The target is a response regulator from Chitinophagaceae, or possibly one domain of it.

Target sequence: MLKYKKIVLVDDDADDRQIFDEILREIDPEAEVVNAENGLEMVAMLDKMPDDQLPDMIILDQNMPKMTGKESLVFLKESPRYKSISTIVYSTYQVKDFYQECLELGAQDVVAKPDTIQAYREMIEQFLVAH

Starting binder sequence: QLVEVDIVKTKDFNLVYISSKYSSYLLILYHSGPKRSLLINGKKIEIESEEEAEEIVKKVIEEIEKEVEEKEEEEEQ

Predicted structure:
Amino acid sequence: MLKYKKIVLVDDDADDRQIFDEILREIDPEAEVVNAENGLEMVAMLDKMPDDQLPDMIILDQNMPKMTGKESLVFLKESPRYKSISTIVYSTYQVKDFYQECLELGAQDVVAKPDTIQAYREMIEQFLVAH
Amino acid sequence: QLVEVDIVKTKDFNLVYISSKYSSYLLILYHSGPKRSLLINGKKIEIESEEEAEEIVKKVIEEIEKEVEEKEEEEEQ
Repeated sequence: MLKYKKIVLVDDDADDRQIFDEILREIDPEAEVVNAENGLEMVAMLDKMPDDQLPDMIILDQNMPKMTGKESLVFLKESPRYKSISTIVYSTYQVKDFYQECLELGAQDVVAKPDTIQAYREMIEQFLVAH
Repeated sequence: QLVEVDIVKTKDFNLVYISSKYSSYLLILYHSGPKRSLLINGKKIEIESEEEAEEIVKKVIEEIEKEVEEKEEEEEQ
């Protein structure tokens, strides 16, 4: 059902994280979803994971305190241990240069941040579900 | 304080995040490798010691503090 077995979501908004978790569990109850509230938490979390327990997808909110999504993307793609992990960035502000910059840094995709439950479902089905 | 410094220490590197409401710097000091290196906002530079990294961090903090002072003065006008 999902393309990925273990997904890390990095987003400082608890409501957004809860919506994401609920939809993913609905689609694939066996998939593992792990949350971090900012990029610094993500870094600490990944460091504690054994190599065989690293996520195969990381989703980054651009608009976070303490290390933005773009800054987190730079860290991930400069790190030999993490650079092969598929990464998606989402942002509430859709500035064209931002999307191009993140793609050049190595993001798999850059998307508009959902603002409704249905929009979250549509994003998840488009980018995370095997078809 | 208008400048925040956050540090994450790991087995392979130290990450230093320095920020204000105007700008931020992500610095990564790797613990090992053939040469010591410091990553600053995606740009890797070679350094000779941890003392050199500390000096660079201090200079970044001073630059951000100066930026804050200058921009706060502009807003008061």

All structures and binding outcomes described here are computed predictions, not measurements.

## Candidate 1: P34G

Against the starting design, which is the first running best, P34G is predicted to be about equivalent. Neither proline nor glycine makes a lasting target contact from this binder loop, which may explain the tolerance. Binder V8 loses its packing on target L40 and A44 at no evident cost. The substitution is not kept.

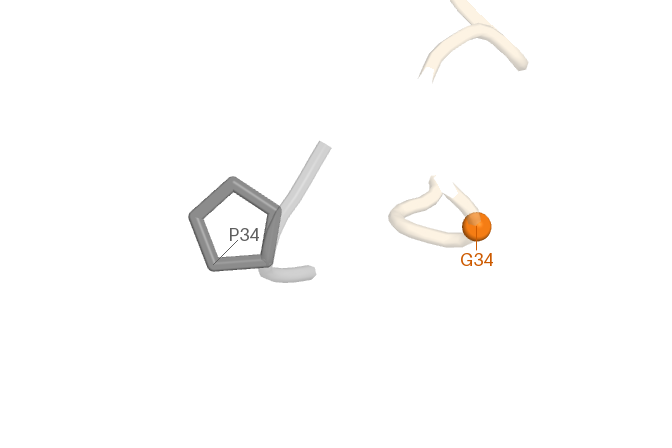
P34G, with the old binder overlaid on the new pose, the old side chain gray and the new one orange; target residues, blue in close-ups, are too distant to appear. In every panel, a dashed line is a polar contact in that particular model; the text follows the consensus of the predictions, so the two can differ.

## Candidate 2: D6L+Y17H+I28L

The predicted effect of D6L+Y17H+I28L on binding is unfavorable. In the binder's first strand, L6 lies against target L40 and K66 but cannot form the aspartate's salt bridge to K66. Binder H17 keeps the tyrosine's contacts with target K66, M67 and E71, adding a hydrogen bond to the K66 backbone, and binder L28 still meets target F75. The missing salt bridge is a plausible but unisolated cause. The set is dropped.

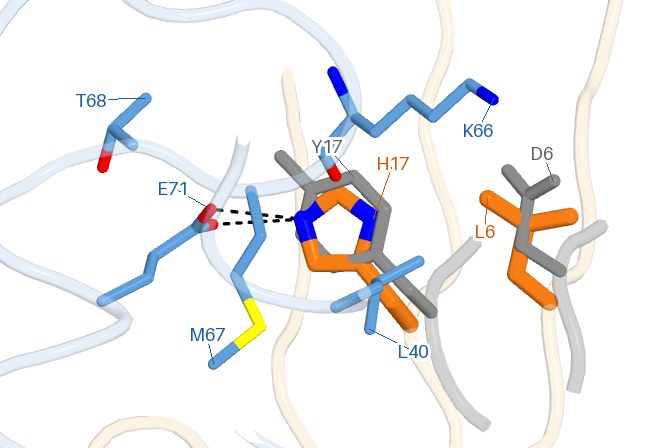
Y17H and D6L, with target L40, K66, M67, T68 and E71.

## Candidate 3: Y17I+L39A+G42L

Upon Y17I+L39A+G42L, the complex is predicted to form far less readily, and the binder cannot be placed reliably. Binder Y17, in the second strand, normally rests on target K66, M67 and E71 and hydrogen-bonds to E71, which isoleucine's side chain cannot do. L39A shortens a side chain touching target E78, while G42L adds bulk to a loop near target V74 and E78. Any of these could contribute, and none is kept.

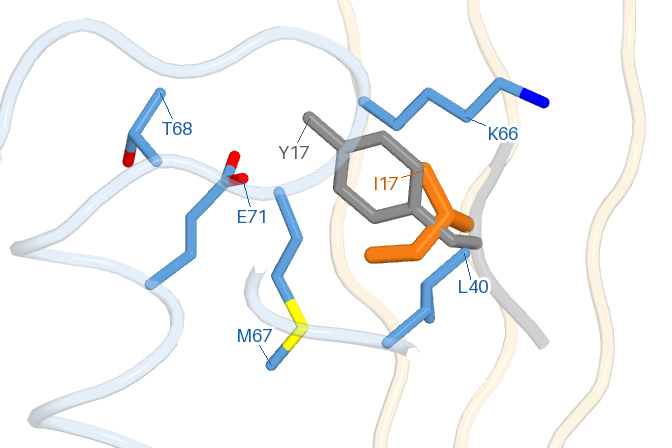
Y17I, with target L40, K66, M67, T68 and E71.

## Candidate 4: Y17E+I28V

Relative to the running best, Y17E+I28V is predicted to be far worse, with no dependable binding arrangement. Glutamate removes the aromatic ring and may repel target E71, while valine trims the third-strand side chain facing target F75. This candidate cannot separate the two effects, and the starting design stands.

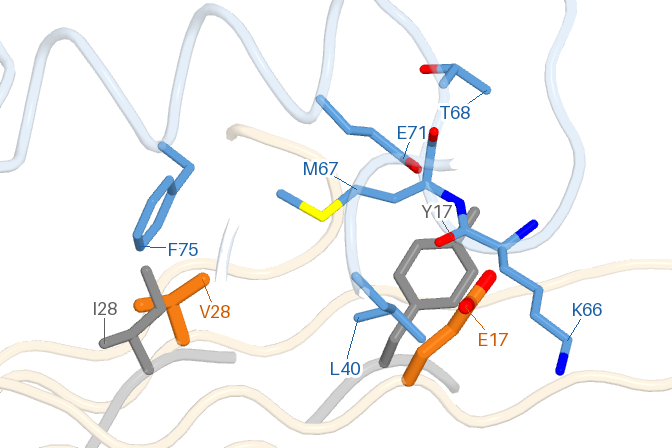
Y17E and I28V, with target L40, K66, M67, T68, E71 and F75.

## Candidate 5: F13Y+Y17V+L39I

F13Y+Y17V+L39I has an unfavorable computed effect on binding and is discarded. The binder's placement is uncertain, leaving only the old contacts as a guide. F13Y adds a hydroxyl near the nonpolar target residues V43 and F75, L39I changes the branching beside target E78, and Y17V removes the ring and hydroxyl that engage target E71. Every candidate lacking Y17 so far fares worse, though each carries other substitutions.

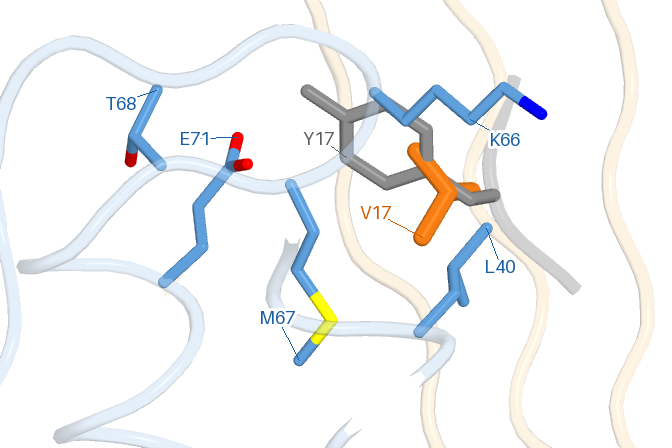
Y17V, with target L40, K66, M67, T68 and E71.

## Candidate 6: Y30F

With Y30F, the complex is expected to form about as readily as before. The third-strand tyrosine only grazes target E78, whereas phenylalanine settles against target F75, E78 and S79. The binder shifts, gaining contacts through its L15, L39 and K44 but losing packing through D6 and V8. Gains and losses may cancel, and the running best is unchanged.

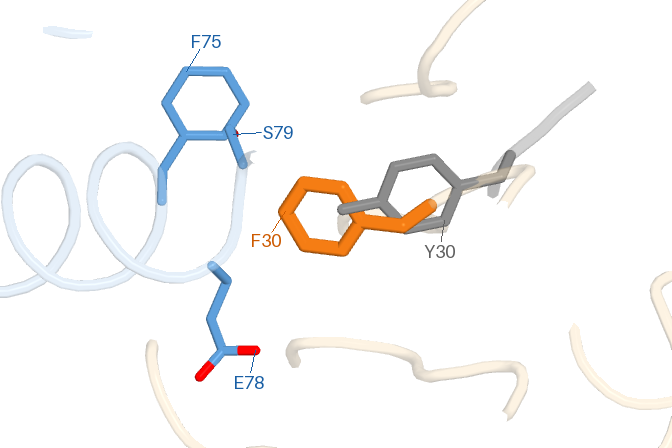
Y30F, with target F75, E78 and S79.

## Candidate 7: T10V+L15K

Compared with the running best, T10V+L15K is predicted to be far worse, and no reliable complex emerges. Binder L15, in the second strand, sits on target V43, M67 and F75, where burying a lysine's charge is probably costly. T10V may also matter, as it removes a loop hydroxyl beside target D47. Neither is retained.

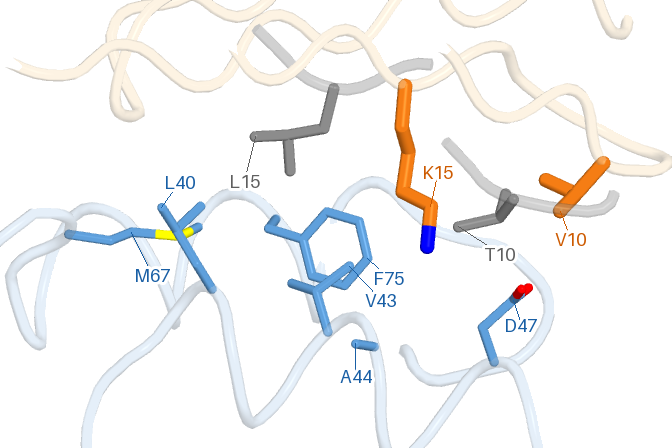
L15K and T10V, with target L40, V43, A44, D47, M67 and F75.

## Candidate 8: I18V+Y30F+S32E

The predicted effect of I18V+Y30F+S32E on binding is favorable. Binder F30 rests against target E78 and S79, replacing the tyrosine's marginal contact, and loop residue E32 just reaches target P80. Binder position 18 has no stable target contact before or after, and binder V8 and L15 lose some packing. Since Y30F alone is neutral, the other substitutions probably contribute, but the contacts do not show how. All three enter the running best.

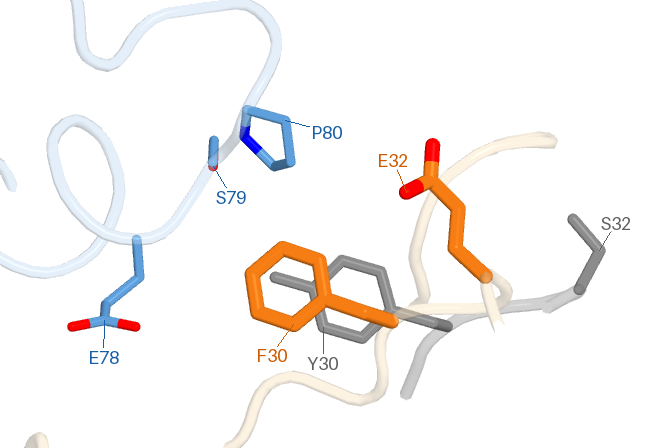
Y30F and S32E, with target E78, S79 and P80.

## Candidate 9: I28V

Upon I28V, the complex is predicted to form more readily, and the substitution is carried forward. Valine keeps the contact with target F75 despite being one carbon smaller. Binder L15 regains target M67, binder L39 reaches target V74, and binder K44 hydrogen-bonds to the backbone of target E78. The smaller side chain may let the sheet sit closer. This also points to Y17E as the likelier liability in candidate 4, although the background differs.

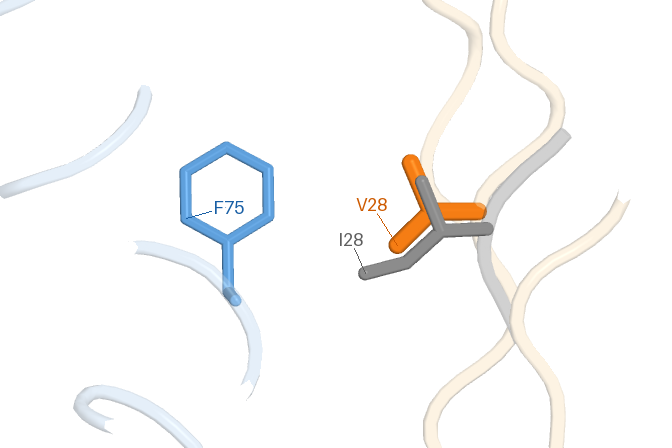
I28V, with target F75.

## Candidate 10: F13H

Against the new running best, F13H is predicted to be worse and is not kept. At this second-strand position, histidine still touches target F75 and adds a hydrogen bond to target S79, but loses target V43. Among other rearrangements, binder Y17 loses a hydrogen bond to the backbone of target M67. The new polar contact apparently does not repay the lost hydrophobic packing.

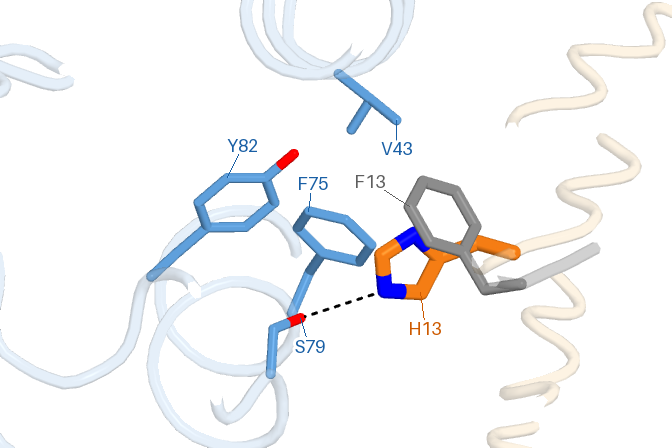
F13H, with target V43, F75, S79 and Y82.

## Candidate 11: D6E

The computed effect of D6E on binding is unfavorable. Glutamate preserves the salt bridge to target K66 but gives up the aspartate's packing on target L40 and K66. Nearby contacts rearrange, with binder Y17 leaving target M67 and binder L15 leaving target F75. Length therefore seems to matter as well as charge, and D6 stays.

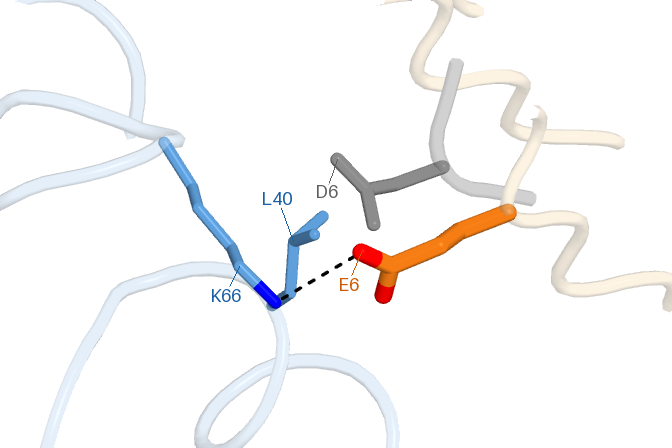
D6E, with target L40 and K66.

## Candidate 12: F13M

With F13M, the complex is expected to form far less readily. Like histidine, methionine keeps target F75 and loses target V43. Binder Y17 also loses its hydrogen bonds to target E71 and the M67 backbone. A flexible hydrophobic chain appears to be a poor replacement for the rigid phenyl ring, so F13 remains.

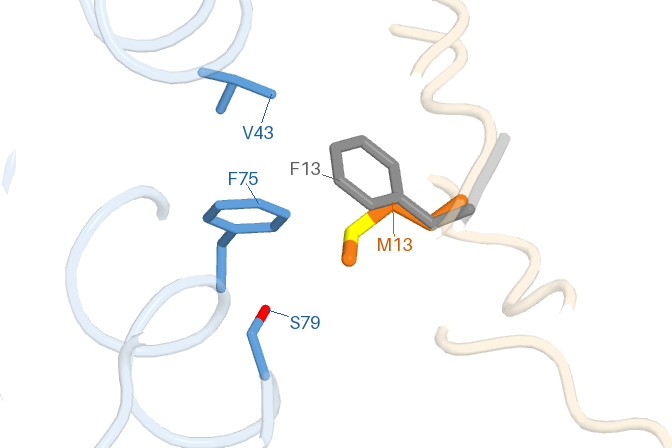
F13M, with target V43, F75 and S79.

## Candidate 13: L26K+F30K

Relative to the running best, L26K+F30K is predicted to be far worse, leaving the binder without a trustworthy placement. Both positions lie in its third strand, where L26 contacts target M67 and F30 contacts target S79. Exchanging these nonpolar side chains for charged ones probably disrupts the packing face. The pair is dropped.

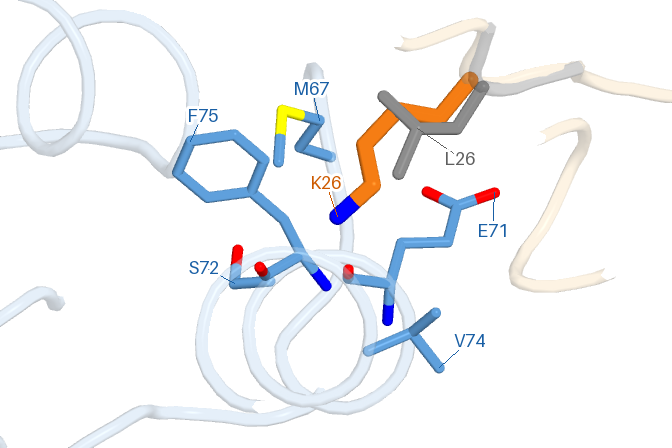
L26K overlaid on the earlier design's pose, with target M67, E71, S72, V74 and F75.

## Candidate 14: F30K

F30K alone has a strongly unfavorable predicted effect on binding and is also dropped. Lysine gives up the ring's packing on target S79 and only brushes target E78, forming no salt bridge despite the opposite charge. Binder L39 also loses target V74. This substitution suffices for a large loss, so the separate cost of L26K remains unknown.

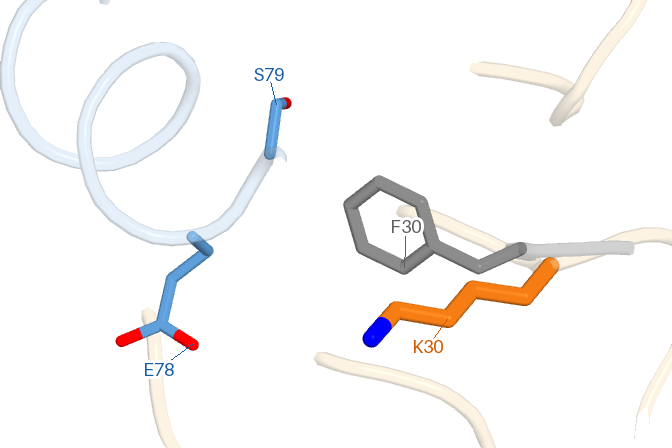
F30K, with target E78 and S79.

## Candidate 15: L15F+E32H

Upon L15F+E32H, the complex is predicted to form far less readily, and its geometry is unresolved. Binder L15 fits among target V43, M67 and F75, whereas binder E32 has no persistent contact in the running best. Crowding by the larger ring is thus the likelier explanation, though E32H cannot be excluded. Neither is kept.

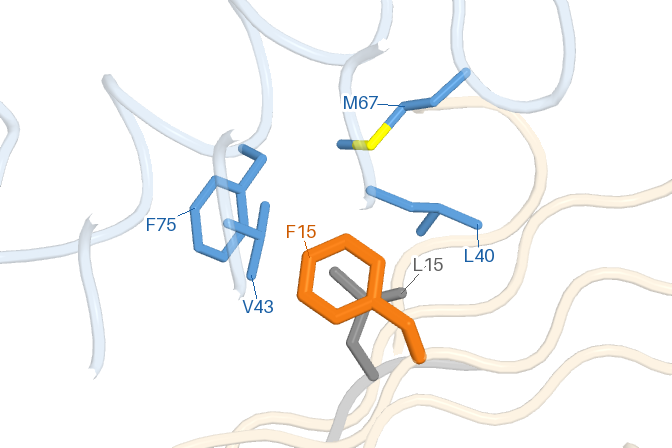
L15F, with target L40, V43, M67 and F75.

## Candidate 16: V8I+L39S

Compared with the running best, V8I+L39S is predicted to be better, and both substitutions are carried forward. In the binder's first strand, isoleucine packs against target L40 and V43, which valine scarcely reaches. In the fourth, serine trades leucine's packing on target V74 and E78 for a hydrogen bond to E78. Binder L26 gains target F75, while binder L15 and K44 lose target M67 and E78, respectively. Either substitution, or both, may account for the gain.

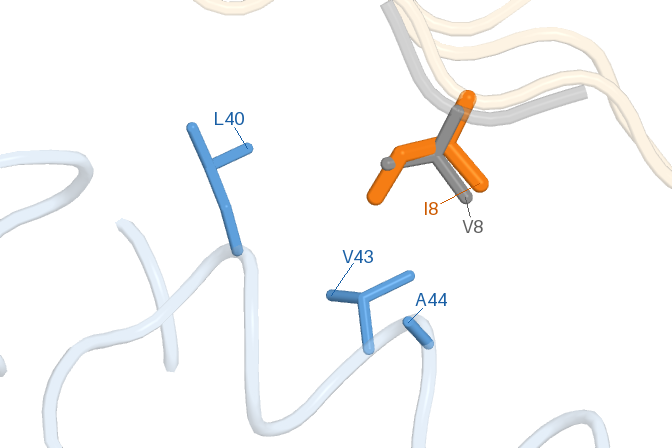
V8I, with target L40, V43 and A44.

## Candidate 17: S39V

The modelled effect of S39V on binding is unfavorable. Valine touches target E78 but lacks the hydroxyl to hydrogen-bond with it, and binder E4 loses its salt bridge to target K66. This suggests that a small hydrogen-bond donor suits the acidic neighbor better than a nonpolar side chain, and S39 stays.

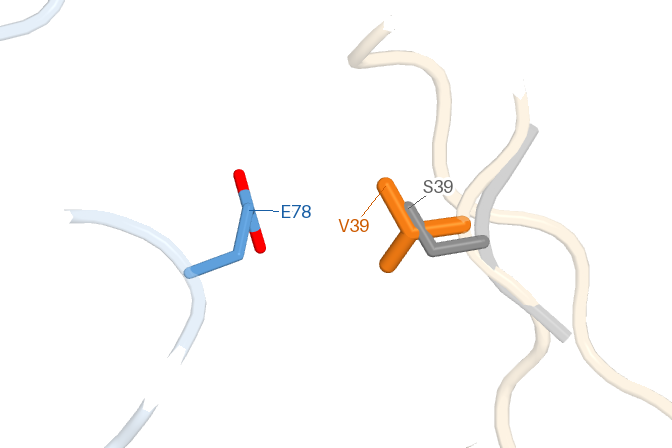
S39V, with target E78.

## Overall best design

Candidate 16 is the best overall. It carries V8I+I18V+I28V+Y30F+S32E+L39S and is predicted to bind far better than the starting design, with a confidently modelled interface.

Final binder sequence: QLVEVDIIKTKDFNLVYVSSKYSSYLLVLFHEGPKRSLSINGKKIEIESEEEAEEIVKKVIEEIEKEVEEKEEEEEQ

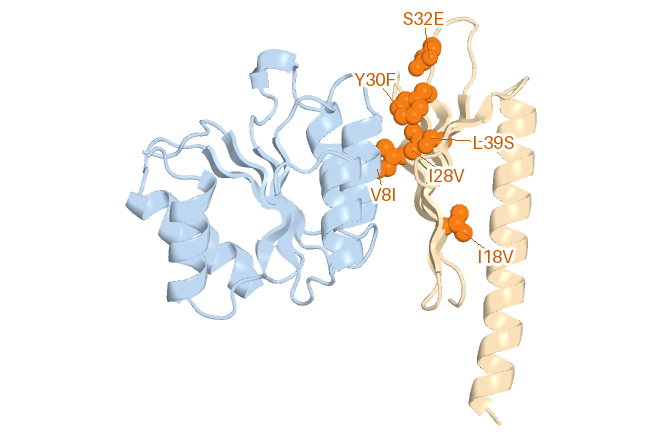
The whole final complex, with the target pale blue, the binder pale orange and side chains that differ from the start as orange spheres.

## What the target wants from a binder

The predictions favor a sheet that covers target L40, V43, M67 and F75 with closely sized nonpolar side chains: binder I8, F13, L15, L26 and V28. Single substitutions support phenylalanine at 13 and valine at 28, while evidence for the others comes from combinations. Binder Y17 appears to join packing with hydrogen bonds to target E71 and the M67 backbone, though it is never changed alone.

At the edges, the predictions favor a short acidic side chain at binder position 6, pairing with target K66 alongside binder E4. They also favor an aromatic ring at 30 against target E78 and S79, and a small hydroxyl-bearing side chain at 39 for target E78.

They disfavor replacing binder F13, lengthening D6, and placing lysine at 30 or valine at 39. With less certainty, they also argue against removing Y17 or adding charge or bulk at position 15.